User: The target is a putative GAF sensor protein from Desulfovibrionaceae.

Target sequence: MGATRLYKAIYEITRSVNSSLEPKKVLSTIAEKVATVMELKGCFIRLLDRTGETLLADASYGLSERYEQKGPVEVAKSLLDQEVLQGKIVNIPDVRSDKRFQYPEEAAKEGLVSLVVLPLTARGEKVTGVLRVYSGQLREFSEEELDFLKCVADLSGLALENARMFHALKRASELANDYIYRMDD

Starting binder: MDFKKLTFEERVYMYNYSKIQVILLGKLQRVPKKHGFKDQELVQGTKDLKQEYKEQAAYLLSLINQ

In silico complex, binder last:
Amino acid sequence: MGATRLYKAIYEITRSVNSSLEPKKVLSTIAEKVATVMELKGCFIRLLDRTGETLLADASYGLSERYEQKGPVEVAKSLLDQEVLQGKIVNIPDVRSDKRFQYPEEAAKEGLVSLVVLPLTARGEKVTGVLRVYSGQLREFSEEELDFLKCVADLSGLALENARMFHALKRASELANDYIYRMDD
Amino acid sequence: MDFKKLTFEERVYMYNYSKIQVILLGKLQRVPKKHGFKDQELVQGTKDLKQEYKEQAAYLLSLINQ
């Protein structure tokens, strides 16, 4: 029963996001569907900046504005994210009792207990961000649930890379048009 | 969506997105065997959707190459 529900969720995600030219809407839809299908407290997608030093907020669901606006995460100060950026999935059953989690008070205020963090990869090689999923209660994630989260992470990483290519292509087109107009002087 | 009305950049975006969906749906086709799914209608829907994205990608590529 749980496996069928997760399978249907990915089918619905792939169906519902096809028509969007707005990359942030794709990632926001993914965050929402993950949280609702798995009955999670929240989901947060953070993207690695170009220097590899900072994880920037991109899309979330089920988290307060205060928690979302805590600002970017410095990679050098986050042992948890350093492991994930090396391609590891990190599972923290209880953030109150795991030293890798730096902000237990903020998590408690937000009602967060269990955490799974997955790397977002382009073609399985380069990590471009992280997918964070939060439960409001102690929770073990099944093999089916982890397989689902890996699929979502793959979709998110590829969608993010596609979004970056689209924006780069659009900027190049705009610069070329500006150059052409100058030459017509 | 009317792909003929898209700019070149938007067509490239939708083409790559369609290819991404084909990859993801291909991975999904293996899940029923691994976990013993019995919902044949959902499994067939996954196959049909994968084919739709394949066809969409091919059409977008033809527009890109004009």

Advisor: Every structure and outcome here reflects a computed view of the interface, not a laboratory measurement.

User: With L28T+D39S+G45I, does the binder become less sticky toward the target?

Advisor: No, it is predicted to be about equally sticky, though in a different pose. Binder L28 lies against target Y7 and I10, whereas T28 meets T14 and hydrogen-bonds to N18. Binder S39 and I45 touch target Y7 and Y11, respectively. The new contacts may offset the lost ones. The start remains the parent sequence.

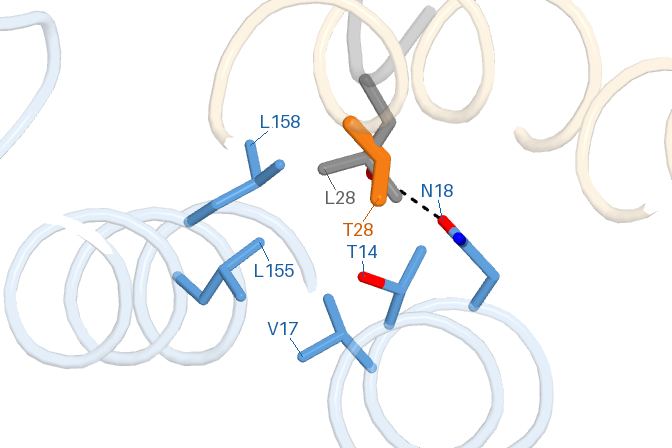
L28T near target T14 and N18, with the old binder laid onto the new pose (old side chain gray, new orange, target residues blue). Dashes in these pictures mark polar contacts in a single prediction; only those that persist from model to model count as bonds in the text.

User: Does V31L+F37V enhance affinity over the parent sequence?

Advisor: Yes, predicted affinity is enhanced, and both changes are kept. Binder position 31, in the first helix, still touches target Y7, and loop position 37 still covers target A3, T4 and Y7. With the partners unchanged, the contacts don't explain the gain.

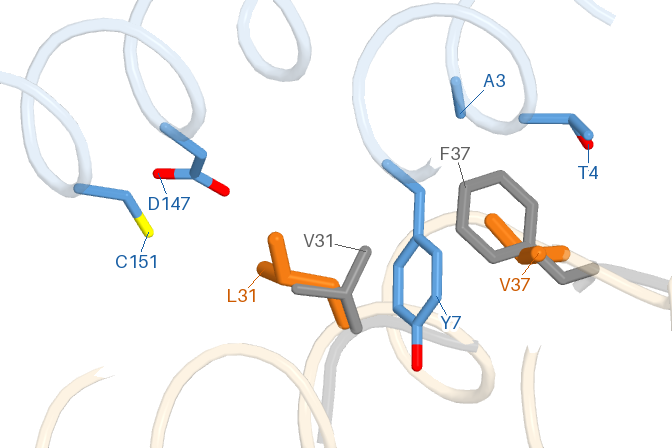
V31L+F37V beside target A3, T4 and Y7.

User: How does H35N+L42M affect the bound state?

Advisor: It is predicted to be destabilised, so the parent sequence stands. There, binder H35 hydrogen-bonds to target D147, and L42, in the second helix, nestles among target Y7, K8 and Y11. The variant cannot be placed reliably, leaving its contacts and the responsible change uncertain.

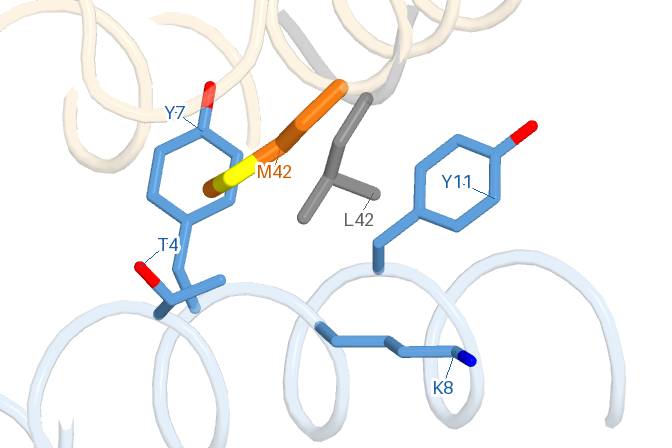
L42M near target Y7, K8 and Y11, with the variant laid onto the parent sequence's pose.

User: Judge Q21L+L24I: does binding drop?

Advisor: No, predicted binding climbs sharply, and both changes carry forward. Midway along the first helix, binder L21 keeps the glutamine's contact with target T14 and adds N18, while binder I24 keeps target L155 and adds D154. Binder Q56 also gains a hydrogen bond to target N18. Branched nonpolar side chains may fit more snugly between these target helices, though neither change is tested alone.

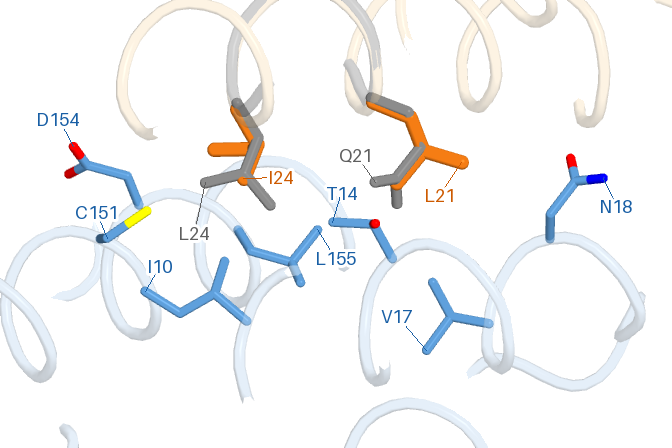
Q21L+L24I facing target T14, N18, D154 and L155.

User: Rate L6R+Y13Q+Y53H for its effect on binding.

Advisor: Harmful, the prediction suggests, so none is kept. Binder Y13 spreads its ring over target L21, P23, N162 and F166; Q13 retains only a hydrogen bond to N162. Binder R6 finds no lasting partner, and H53 bonds to target N18 where Y53 bonds to the T14 backbone. Losing the ring at 13 is a plausible cause, but this step doesn't isolate it.

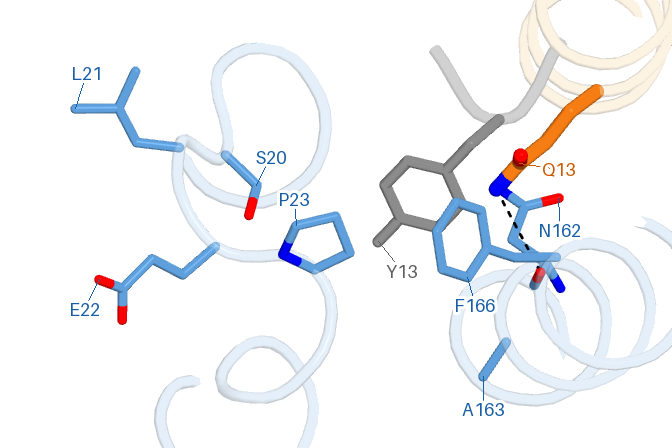
Y13Q among target L21, P23, N162 and F166.

User: Does M14Q make the binder less sticky?

Advisor: No, it is modelled as about equally sticky. Either side chain reaches from the first helix to target L21, so that contact seems to tolerate a polar tip. The parent sequence keeps M14.

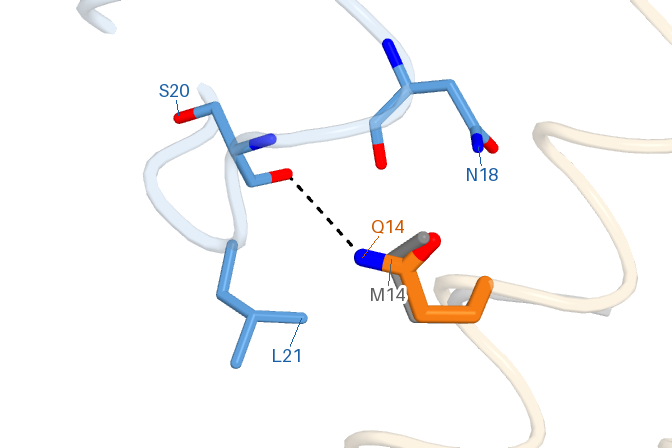
M14Q next to target N18, S20 and L21.

User: Does K34R show enhanced affinity?

Advisor: No, computed affinity is comparable, and K34 stays. Near the end of the binder's first helix, lysine forms salt bridges with target E143 and D147, while arginine pairs only with D147. A positive charge beside this acidic patch may be sufficient.

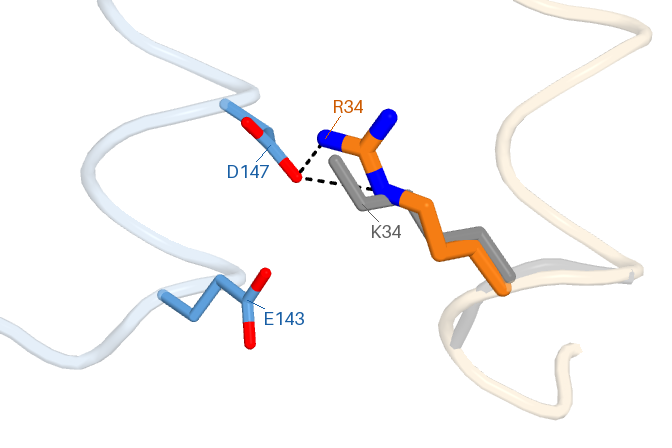
K34R opposite target E143 and D147.

User: What does Y17M do to the bound state?

Advisor: It is predicted to be greatly stabilised, and M17 joins the parent sequence. This first-helix position keeps target V17 and A159 but leaves V26. Binder L21 now reaches target V17, although binder Y53 loses its hydrogen bond to the target backbone. A slim, flexible side chain probably suits this spot better than a bulky ring.

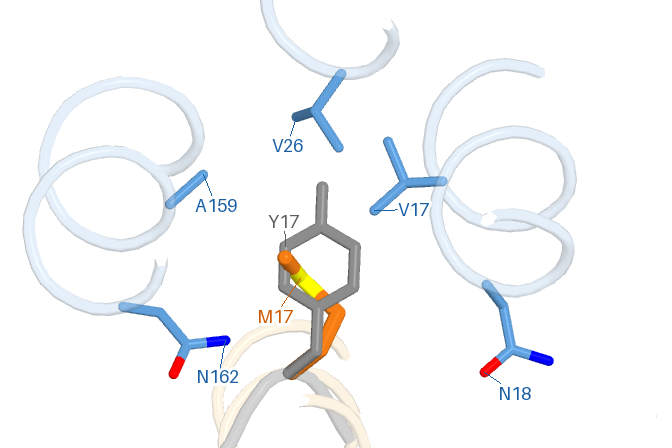
Y17M among target V17, V26 and A159.

User: Does binding fall with E10I+L31M+Q56S?

Advisor: Yes, predicted binding falls, and the changes are set aside. Binder I10 keeps target F166 but loses L21, and binder S56 lacks the longer glutamine's hydrogen bond to target N18. Binder M31 sits closer to target Y7 and D147, apparently without making up for those losses.

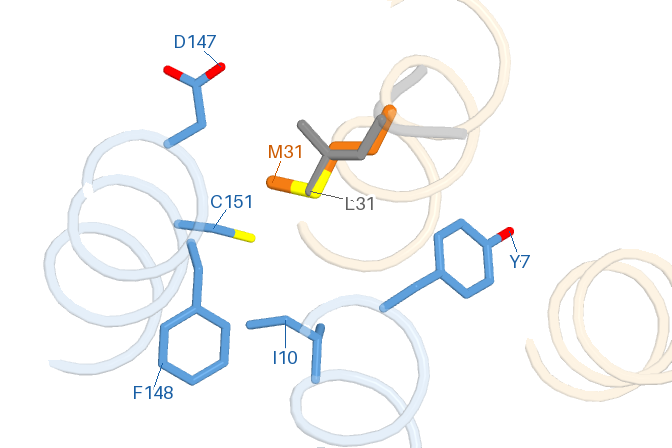
L31M near target Y7, I10 and D147.

User: How would you rate E9M?

Advisor: Most likely neutral for predicted binding, so E9 stays. Early in the first helix, methionine keeps target F166 and L169 and adds K170 and S173. Extra contact at this edge of the interface seems to be worth little.

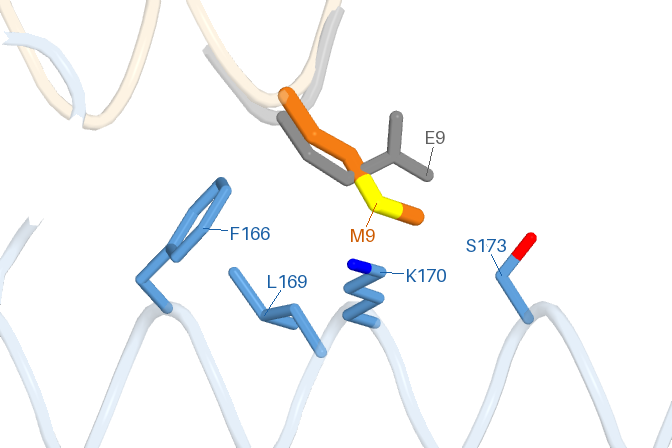
E9M alongside target F166, L169, K170 and S173.

User: Is the binder less sticky with I20A+L25S+Q56K?

Advisor: Yes, it is expected to be less sticky, and the parent sequence is unchanged. Binder A20 keeps target L158 but loses N162, and binder S25 gives up leucine's contact with target T14. Binder K56 still hydrogen-bonds to target N18. Trimming two nonpolar side chains plausibly leaves gaps along the first helix, though the effects can't be separated.

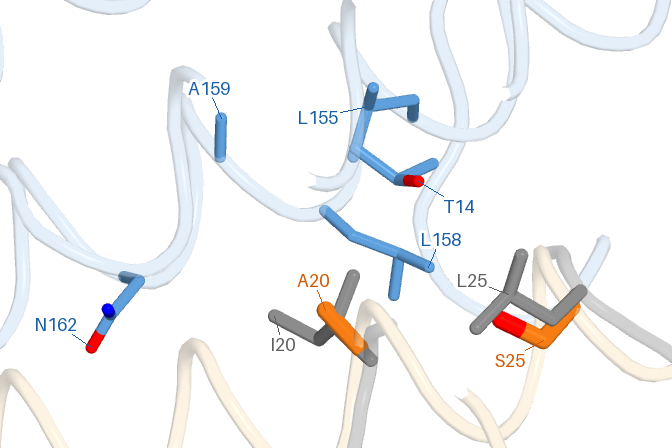
I20A+L25S across from target T14, L158 and N162.

User: Is affinity enhanced by E9D+P32I+V43G?

Advisor: Yes, modelled affinity is enhanced, and all three carry forward. Binder D9 keeps target F166 and L169, while I32 and G43 have no lasting target contact. Binder H35 gains a hydrogen bond to target Y7, and binder D39 a salt bridge to target K8. Binder P32 touches target Y7, but proline strains helices, so replacing it may help its neighbours settle. That idea isn't tested separately.

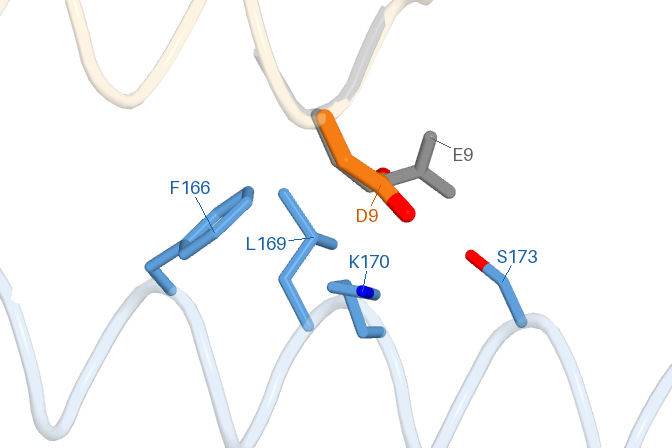
E9D beside target F166 and L169.

User: How would you characterise the bound state with L31M+L42R?

Advisor: Destabilised, according to the prediction, so neither is kept. Binder M31 adds target I10, F148 and C151, but binder R42 retains only target Y7, losing K8 and Y11. Binder V37 also leaves target A3 and T4. Arginine may sit poorly beside the target's positively charged K8, though M31 could share the blame.

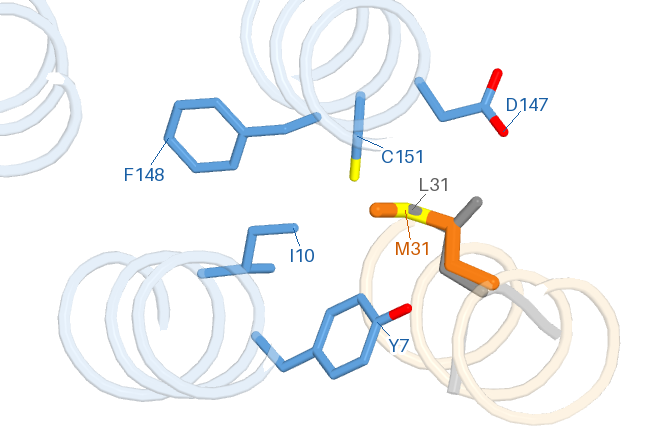
L31M among target Y7, I10, D147, F148 and C151.

User: Judge T46E+Y53M: does binding drop?

Advisor: Yes, computed binding drops, and the parent sequence stands. In the second helix, binder E46 reaches target K8 and Y11, where threonine only grazes Y11, and binder M53 still meets target N18. Those contacts don't explain the drop. Losses elsewhere might: binder L25 leaves target T14, and binder H35 leaves target Y7.

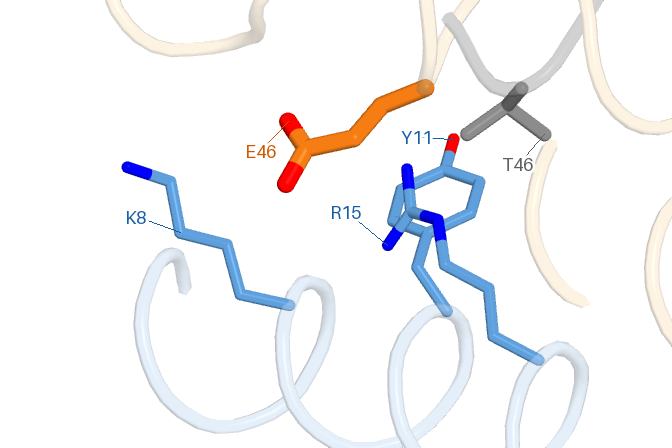
T46E near target K8, Y11 and R15.

User: Rate L42Y as a change to the binder.

Advisor: Most likely harmful to predicted binding, so L42 stays. Tyrosine keeps target K8 but trades Y7 and Y11 for T4, and binder D39 loses its salt bridge to target K8. The more compact leucine appears to fit better against the two target rings.

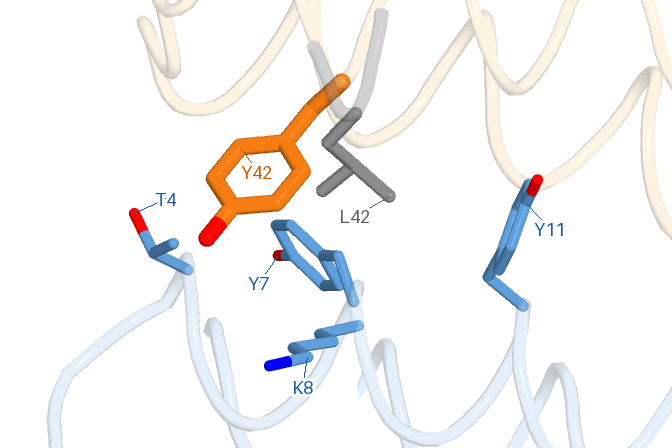
L42Y beside target T4, Y7, K8 and Y11.

User: Does D9E+M17Q leave the binder less sticky?

Advisor: No, predicted stickiness is about the same, and neither is adopted. Binder E9 adds target K170 and a hydrogen bond to S173, while binder Q17 keeps target V17 but loses A159. Glutamine is slim like methionine, so shape may matter more than polarity at 17, unless the two changes offset each other.

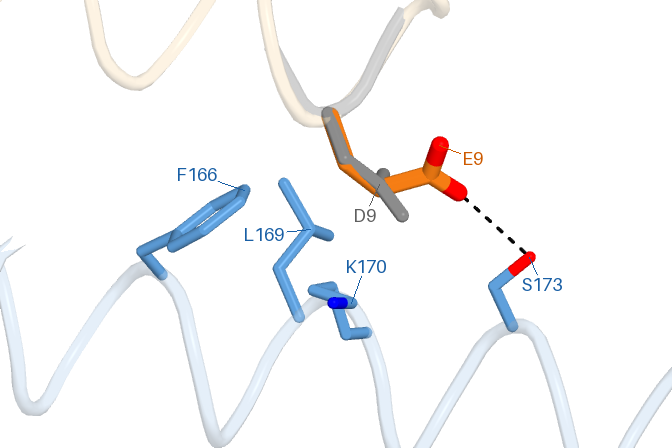
D9E alongside target F166, L169, K170 and S173.

User: Which design ranks highest overall?

Advisor: The one carrying E9D+Y17M+Q21L+L24I+V31L+P32I+F37V+V43G, which is predicted to bind far better than the start.

Its sequence: MDFKKLTFDERVYMYNMSKILVIILGKLQRLIKKHGVKDQELGQGTKDLKQEYKEQAAYLLSLINQ

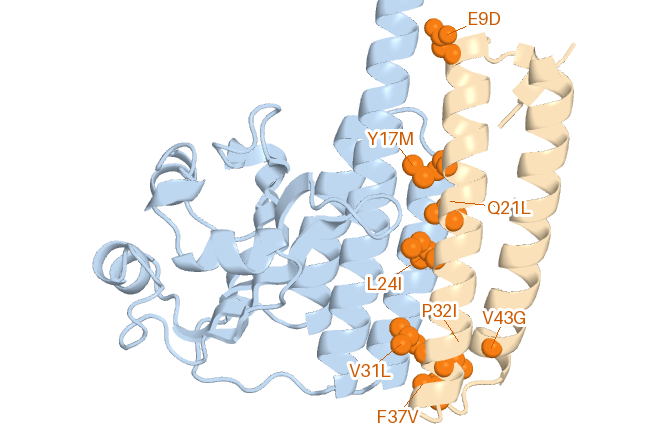
The whole final complex, with the target pale blue, the binder pale orange and side chains that differ from the start as orange spheres.

User: What does this target want from a binder?

Advisor: The predictions favor a nonaromatic, hydrophobic stripe along the first helix: binder M17, I20, L21, I24 and L25 against target T14, V17, L155, L158 and A159. The largest gains arise there, though glutamine may also serve at 17. At one end, the best design keeps an aromatic Y13 against target L21, P23 and F166. At the other, it places L42 against target Y7 and Y11, with H35 and a positive residue at 34 near target D147. Binder positions 9 and 14 look tolerant.

The predictions disfavor tyrosine at binder 17 or 42. Shrinking 20 and 25, putting methionine at 31, or replacing binder Y13, H35, Y53 or Q56 also looks risky, though that evidence comes only from combined changes.